The starting design is an antibody Fv modelled against alkylmercury lyase from Streptomyces. It sits on the N-terminal part of the target, with the heavy chain (HC) making most of the contacts and the light chain (LC) touching one loop.

Target sequence: MELVVLAVPDCPNAPAMLQRLEQVLPGSAASVDVRVISSEEEAARYGMHGSPTLLVNGADPFAPPRAAVSVSCRIYRDAGGRAAGAPSVQQLAAALQQARPTGG

Starting design: VH: QVQLVQSGAEVKKPGASVKVSCKAFGYNFLEKIIHWVRQAPGQGLEWVGWIRPFDPATKYAQKFQGRVTMTRDTSISTAYMELSRLRSDDTAVYYCARLNRRLPRGYLDVWGQGTMVTVSS VL: DIQMTQSPSSVSASVGDRVTIACRASQDISNYLNWYQQRPGKAPQLLIYAASSLQSGVPSRFSGSGSGTDFTLTINSLQPEDFATYYCQQSYSNPSTFGGGTKLEIK

This is the structural model for those sequences.
């Protein structure tokens, strides 16, 4: 299972996503890495749908149906429709459950 | 060329603090976790902790919790490790090392040259 | 914490020999195992990651094998520059831990 967080510099919401991912991961000496996106061109190259974006095996598990590449702040919504800057721990756990165990 | 360059050797008295720097070259400093590993004379490698420069976020080995602080200055691509209340058994070479993540695993692909810290009365 | 046990602690060998170094984990770590070489007075350098993958620039005489708890580093046709200390490291969980090292000395 391959994880990367795409974020713009100084993104106020990326730390919350990183911290929550570390709570749901099985434990690794290496924590989740960040790819820093500084331009629209980089966002297109790496598939960022607003900051922060999580990629699991190269795919965004939270992509809306018409996801656009963007460097803007991303809004996530829970089951009740409440807005947040990052998915909840429960949402991240669910997204990671669908990834194949790679031993890595 | 990717490189980590550390600050020079330090001699300290017991009870003092030391702050070792690790300057990164040749890659985006914000993207990679920096590990700190030490080696007492004639001994093996011992993990001290890591810092993720982006946040920042840190993780420390339990043995050092409360005595170690890892920080960074993103404007000069530099990570720091500060160890307080030094004892003679803190005498070691302190290394910084960059975590690289190549799927599926993480590994320490670039190491600083080491900083000798000697604690003696 | 995951404990890593290396054996032997030292080995004497001659140029041209085949040397095998063992590393055992206290629990299943899959292939989250790295090998490092440290020459006297120098920083460690990565040799092998993910149990068996050679780092760029590492000679093909180095090989790694194993999965789960038992791992092996093999050096075929030992060269003078291979006399160093070798460390395994698990990267499965925090804290990341190293084996005690195996010092390879010239006979």
């Amino acid at each position: 299972m391959e994880l990367v967080v795409l974020a713009v510099p100084d993104c106020p919401n990326a730390p919350a996503m990183l911290q929550r991912l570390e709570q749901v991961l099985p434990g690794s000496a290496a924590s989740v890495d960040v790819r820093v996106i500084s331009s629209e061109e980089e966002a297109a190259r790496y598939g960022m749908h607003g900051s922060p974006t999580l990629l699991v095996n190269g795919a965004d598990p939270f992509a809306p149906p018409r996801a656009a590449v963007s460097v803007s702040c991303r809004i996530y919504r829970d089951a009740g429709g409440r807005a947040a800057g990052a998915p909840s721990v429960q949402q991240l756990a669910a997204a990671l459950q669908q990834a194949r165990p790679t031993g890595g | 060329q990717v490189q980590l360059v550390q600050s020079g050797a330090e001699v300290k008295k017991p009870g003092a603090s030391v702050k070792v720097s690790c300057k990164a070259f040749g890659y985006n400093f914000l993207e990679k976790i920096i590990h700190w590993v030490r080696q007492a004379p004639g001994q093996g490698l011992e993990w001290v902790g890591w810092i993720r420069p982006f946040d920042p976020a840190t993780k420390y080995a339990q043995k050092f919790q409360g005595r170690v602080t890892m920080t960074r200055d993103t404007s000069i691509s530099t990570a720091y490790m500060e160890l307080s209340r030094l004892r003679s058994d803190d005498t070691a070479v302190y290394y910084c090392a960059r975590l690289n993540r190549r799927l599926p695993r993480g590994y320490l692909d670039v190491w600083g040259q080491g900083t000798m810290v000697t604690v003696s009365s | 914490d995951i404990q890593m046990t290396q054996s032997p602690s030292s080995v004497s060998a001659s140029v041209g020999d085949r040397v095998t170094i063992a590393c055992r984990a206290s629990q299943d770590i899959s292939n989250y195992l790295n090998w490092y070489q440290q020459r006297p007075g120098k920083a460690p350098q990565l040799l092998i990651y993910a149990a068996s993958s050679l780092q760029s620039g590492v000679p093909s005489r180095f090989s790694g094998s194993g999965s789960g708890t038992d791992f092996t580093l093999t050096i075929n046709s030992l060269q003078p520059e291979d006399f160093a200390t070798y460390y395994c490291q698990q990267s499965y969980s925090n804290p990341s831990t190293f084996g005690g090292g195996t010092k390879l000395e010239i006979k």

All structures here are model-generated, and the effects on binding are predicted from them rather than measured. Numbering is sequential along each chain and follows no antibody scheme. Binder residues carry HC or LC, and unprefixed residues belong to the target. The parent is the best design so far.

HC L30 and HC E31 lie against a target strand around V36, and HC F54 rests on a hydrophobic patch beside it. HC R52 reaches a helix at L18 and E22. HC I33, HC W50, HC L99 and HC R101 line the stretch from A29 to D33, while HC L103 meets E2. LC S91, LC Y92 and LC N94 contact S28 or A29.

## Mutant 1: HC R52->N + LC Y32->G

HC R52 leans on L18, forms a salt bridge with E22 and hydrogen-bonds to S31, whereas LC Y32 has no consistent target contact. The predicted verdict on the pair is a large loss, so the parent stays. The mutant has no reliable pose to inspect. Asparagine probably lacks arginine's reach, but the effects of the two mutations cannot be separated.

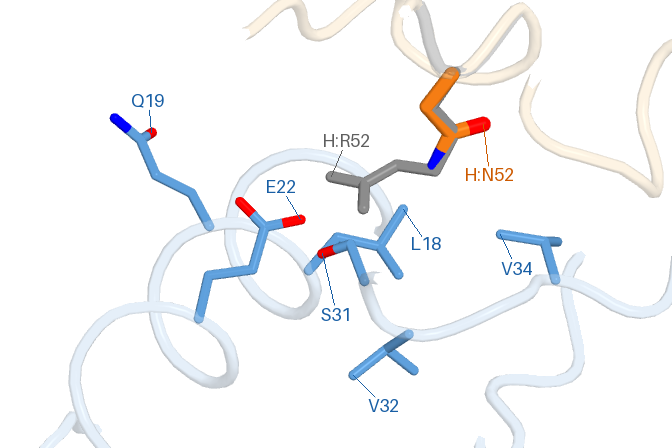
HC R52->N laid onto the parent's pose near L18, E22 and S31, with the old side chain gray, the new one orange and target residues blue. Dashes in these pictures mark polar contacts in a single prediction; the text counts only contacts that most of the models share.

## Mutant 2: HC R52->N + HC G106->Y

The same replacement of the arginine facing L18, E22 and S31 now comes with a change at HC G106, which has no regular partner on the target. Benchmarked against the parent, this mutant ranks lower for predicted binding and is dropped. Its placement is uncertain. The shared asparagine is the natural suspect, though neither mutant tests it alone.

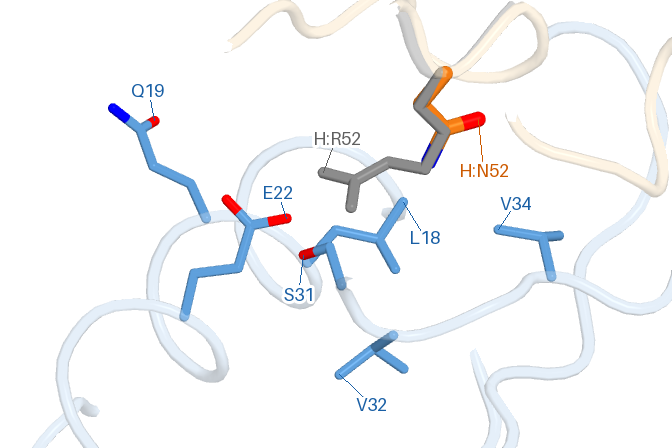
HC R52->N from this mutant, overlaid on the parent's pose beside L18, E22 and S31.

## Mutant 3: HC R101->Y + LC N94->E

HC R101 hydrogen-bonds to the backbone of A30 and S31, lies against S31 and D33, and pairs with the charge of D33. LC N94 touches A29. With both mutations applied, binding is expected to fall sharply, and neither is kept. No dependable pose emerges. Removing a positive charge and adding a negative one may suit this acidic neighborhood poorly, but either change could be responsible.

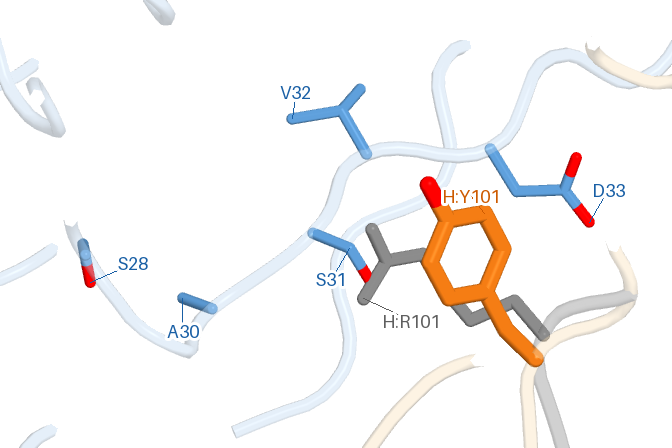
HC R101->Y with target residues A30, S31 and D33.

## Mutant 4: HC R101->L

Here the arginine contacting A30, S31 and D33 changes alone. By the model's reckoning, the mutant is a weaker binder than the parent, which stays. The new contacts are unresolved. A leucine side chain cannot make hydrogen bonds or salt bridges, and this particular parent may have little to make up for them.

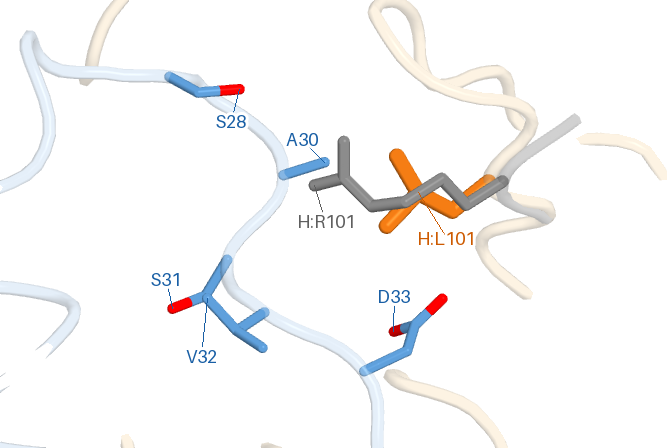
HC R101->L laid onto the parent's pose near A30, S31 and D33.

## Mutant 5: HC R52->Y

An aromatic ring replaces the arginine that spans L18, E22 and S31. The mutation is predicted to impair binding severely and is discarded. Without a trustworthy pose, we can only infer that a rigid ring fits poorly where a flexible, charged side chain lay between helix and loop.

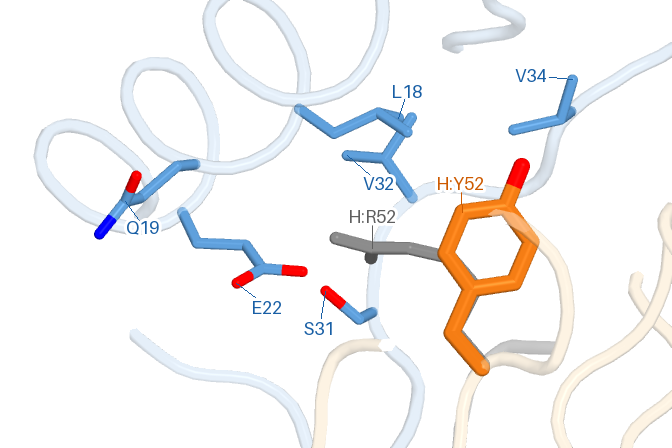
HC R52->Y superimposed on the parent's pose, with L18, E22 and S31.

## Mutant 6: HC R52->M

Methionine resembles the arginine stem, but lacks the polar tip that meets E22 and S31. The computed verdict is a large loss, and the parent stands. The model cannot place this mutant with confidence, but the result suggests that a flexible hydrophobic chain near L18 is not enough.

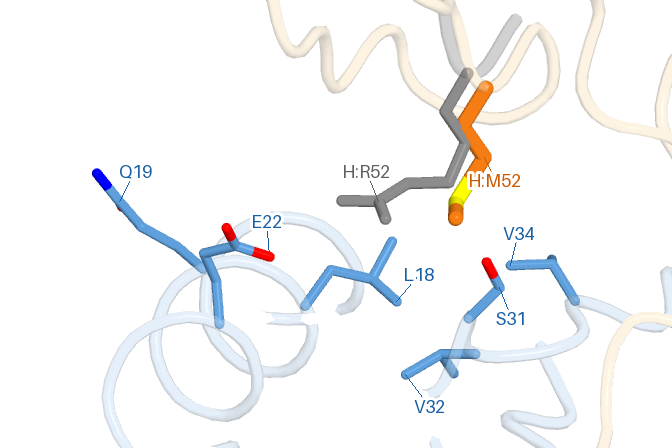
HC R52->M beside target residues L18, E22 and S31.

## Mutant 7: HC R101->Q + LC Y92->D

HC R101 engages A30, S31 and D33, while LC Y92 makes a backbone-to-backbone hydrogen bond with S28. Set against the parent, the pair ranks lower for predicted binding and is left behind. No clear pose shows why. Aspartate can in principle keep a backbone bond, so the shift toward negative charge is one possible cause, but neither mutation can be singled out.

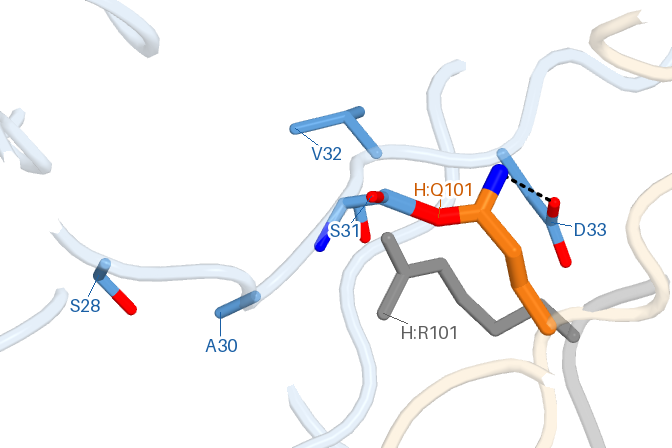
HC R101->Q with target residues S28, A30, S31 and D33.

## Mutant 8: HC F54->L

HC F54 nestles among A7, A14, V34 and V36, where strands meet a helix. If leucine takes its place, modelled binding goes down steeply, so phenylalanine stays. The mutant's pose is unsettled. Leucine is also hydrophobic, which suggests that these small target side chains need the breadth of a ring to cover them.

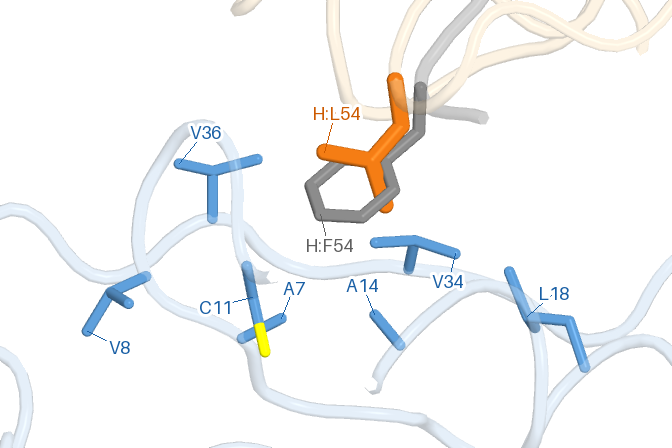
HC F54->L among target residues A7, A14, V34 and V36.

## Mutant 9: HC R52->K + LC S96->A

Lysine keeps the positive charge at the position facing L18, E22 and S31, and alanine removes a hydroxyl from LC S96, which only grazes A29. The model rates this mutant a weaker binder, and the parent is retained. Its contacts cannot be assigned. Lysine may be unable to copy the hydrogen bonding of arginine's flat guanidinium group, although the LC mutation could also contribute.

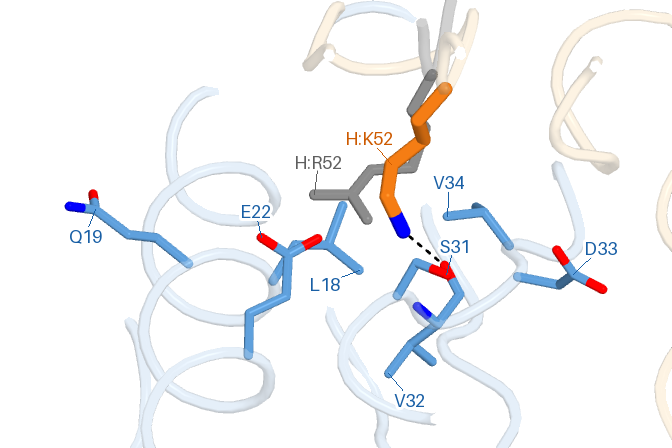
HC R52->K near target residues L18, E22 and S31.

## Mutant 10: HC L103->R

HC L103 rests against the acidic E2, near the start of the target chain. Arginine here is predicted to improve binding, and the mutant becomes the parent.

HC R103 only brushes E2. Elsewhere, HC F54 gains contact with L18, while HC I33 loses touch with S31 and HC R101 loses its bond to the S31 backbone. A positive side chain plausibly suits the surroundings of E2 better than leucine, but so light a contact does not fully explain the gain.

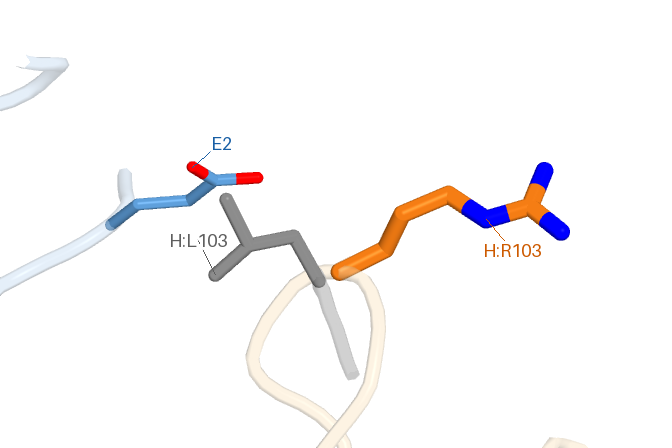
HC L103->R next to target residue E2.

## Mutant 11: HC E31->V

In this parent, HC E31 lies along R35 and V36 and hydrogen-bonds to the V36 backbone. For valine, the predicted verdict is a large loss, so glutamate stays. There is no firm pose, but a short, branched, nonpolar side chain probably cannot replace glutamate's bond to the strand. It also gives up a negative charge near R35.

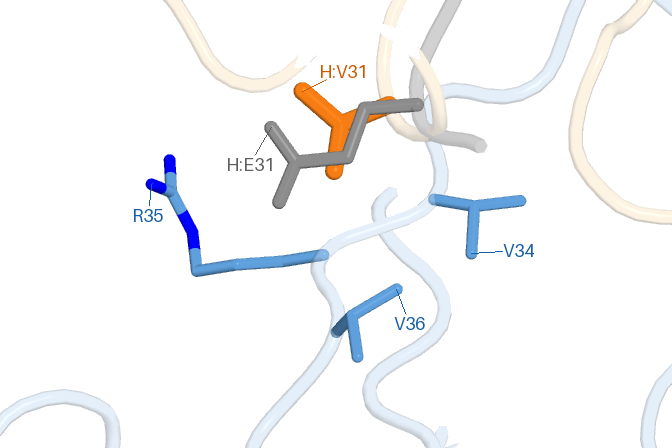
HC E31->V alongside target residues V34, R35 and V36.

## Mutant 12: HC D55->T + LC Y92->H

HC D55 only skims P15 and L18, and LC Y92 has no stable target contact in this parent. Compared with the parent, the mutant ranks higher for predicted binding, and both mutations carry forward.

HC T55 settles against P15 and L18, while LC H92 finds no steady partner. HC E31 picks up V34, and HC R52 trades its E22 salt bridge for a hydrogen bond to the V32 backbone. Threonine's methyl group and lack of charge probably suit this nonpolar helix face better than aspartate, although this mutant alone cannot divide the credit.

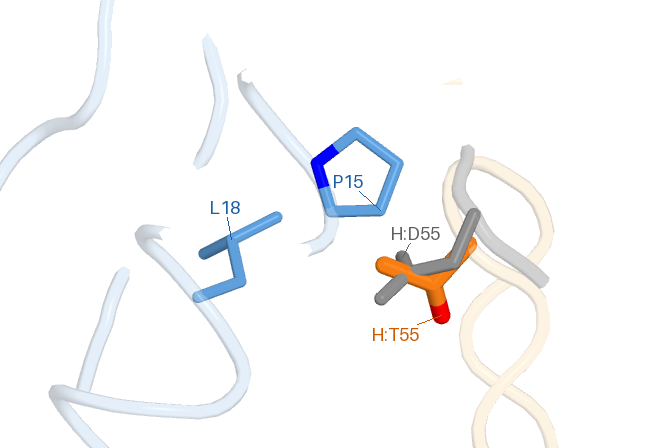
HC D55->T with target residues P15 and L18.

## Mutant 13: HC P104->G

HC P104 sits in CDR-H3 without a lasting target contact. With glycine in its place, binding is expected to go up, and this mutant is the new parent.

HC G104 lightly touches M1 and E2, and HC R101 regains its bond to the S31 backbone. A salt bridge between HC R103 and E2, present in the preceding parent, is lost. Proline restricts the backbone and glycine frees it, so the gain may come from how the loop settles more than from any one contact.

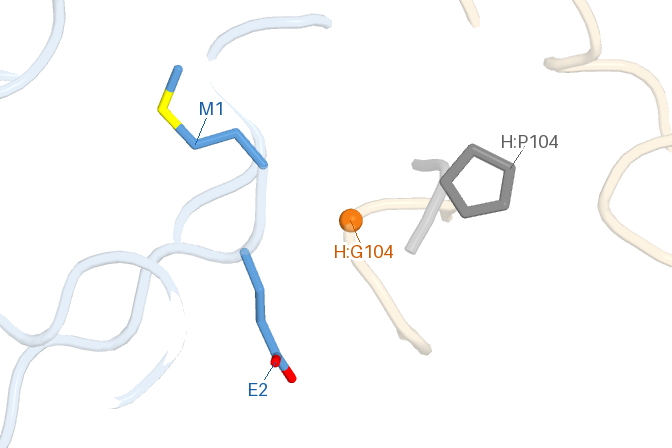
HC P104->G near M1 and E2, with the old binder laid onto the new pose.

## Mutant 14: HC R52->Y

HC R52 now touches L18 and bonds to the V32 backbone, with no salt bridge to E22. By the model's estimate, tyrosine makes a far weaker binder, and arginine is kept. HC Y52 hydrogen-bonds to the backbone of V32 and V34 and presses against V34, but gives up L18. Hydrogen bonds alone evidently do not suffice, and arginine's particular shape and charge seem to matter together.

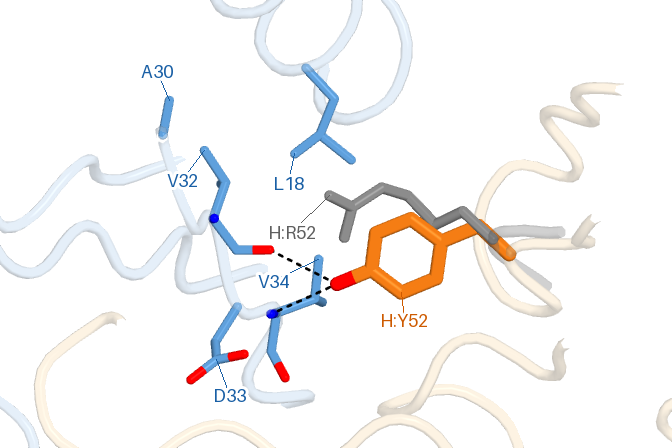
HC R52->Y among target residues L18, V32 and V34.

## Mutant 15: LC H92->Y

This mutation restores the original tyrosine where histidine makes only glancing contact with S28. It is predicted to make little difference to binding, so the parent keeps histidine. LC Y92 rests on A29 with no evident benefit. That points to HC D55->T as the likely source of the gain in mutant 12.

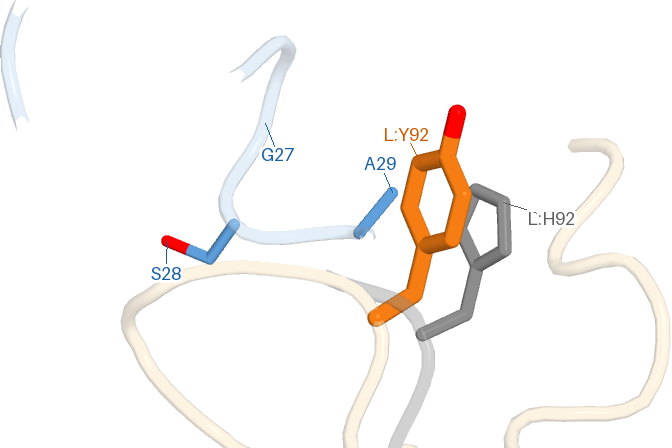
LC H92->Y beside target residues G27, S28 and A29.

## Mutant 16: HC R101->Q

HC R101 currently bonds to the S31 backbone, lies against S31 and D33, and forms a salt bridge with D33. The computed verdict on glutamine is neutral, and the parent is unchanged.

HC Q101 still touches both residues and hydrogen-bonds to D33, while HC K32 takes over the salt bridge, which probably compensates. The loss in mutant 7 may therefore reflect its LC mutation or its different parent.

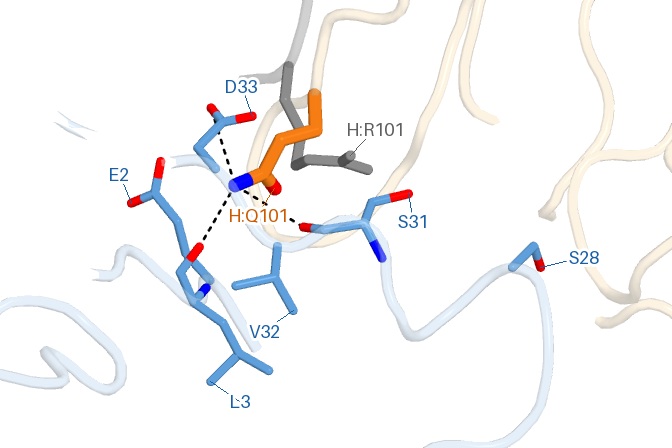
HC R101->Q near target residues S31, V32 and D33.

## Mutant 17: HC R101->I

The same arginine, with its polar bonds to S31 and D33, gives way to a nonpolar side chain. Benchmarked against the parent, the mutant ranks about equally for predicted binding and is not adopted.

HC I101 lies along A30, S31, V32 and D33, and HC K32 again pairs with D33. Close contact seems enough when a neighbor supplies the charge. The contrast with leucine in mutant 4 could come from side-chain shape or from the changed parent.

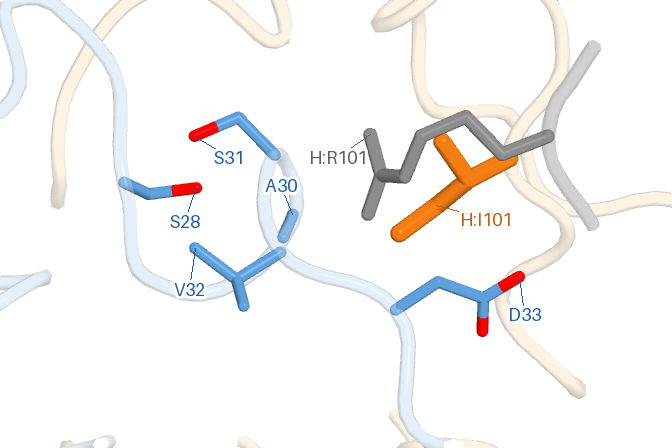
HC R101->I with target residues A30, S31, V32 and D33.

## Mutant 18: HC T55->M

HC T55 sits against P15 and L18 on the helix. If methionine replaces it, predicted binding goes down, so threonine stays. HC M55 keeps P15 but reaches D10 instead of L18, and HC R52 switches from the V32 backbone back to E22. The longer side chain probably fits the helix less snugly, and the restored salt bridge does not make up the difference.

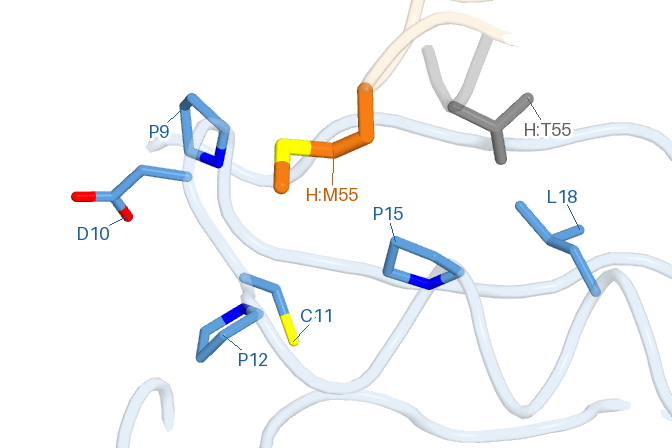
HC T55->M near target residues D10, P15 and L18.

## The final design

The best design is mutant 13, which carries HC D55->T + HC L103->R + HC P104->G + LC Y92->H. It is predicted to bind far better than the starting design, and its interface is modelled with confidence.

Final design: VH: QVQLVQSGAEVKKPGASVKVSCKAFGYNFLEKIIHWVRQAPGQGLEWVGWIRPFTPATKYAQKFQGRVTMTRDTSISTAYMELSRLRSDDTAVYYCARLNRRRGRGYLDVWGQGTMVTVSS VL: DIQMTQSPSSVSASVGDRVTIACRASQDISNYLNWYQQRPGKAPQLLIYAASSLQSGVPSRFSGSGSGTDFTLTINSLQPEDFATYYCQQSHSNPSTFGGGTKLEIK

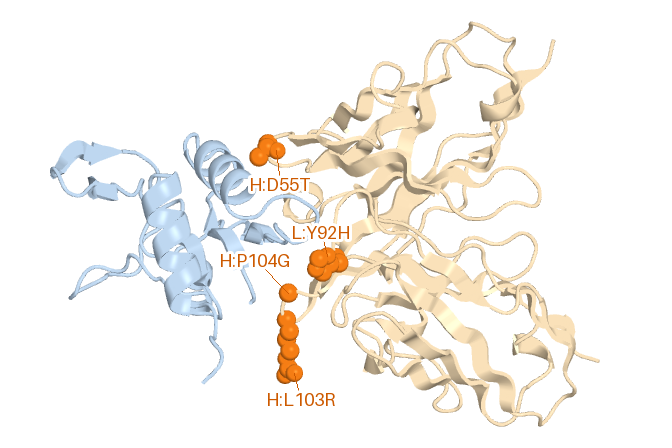
The whole final complex, with the target pale blue, the binder pale orange and side chains that differ from the start as orange spheres.

## What this target wants

The predictions favor an interface carried by the heavy chain. They call for glutamate at HC 31 to bond to the V36 backbone, arginine at HC 52 to span L18 and the V32 backbone, and phenylalanine at HC 54 to cover A7, A14, V34 and V36. HC N28 and HC L30 also touch V36, but are untested. At HC 55, a compact, uncharged threonine appears to suit P15 and L18 better than an acid or a long chain.

In CDR-H3, the predictions prefer arginine to leucine at HC 103 and glycine to proline at HC 104, both near E2. HC 101 covers S31 and D33, and in the final design it accepts arginine, glutamine or isoleucine, with D33 keeping a positive partner in each case. LC 92 takes histidine or tyrosine about equally well.

The changes to avoid are replacing HC R52, shrinking HC F54 to leucine, putting valine at HC 31 and lengthening HC 55 to methionine. Salt bridges alone are a poor guide here, since predicted binding can rise as one is lost and fall as one returns.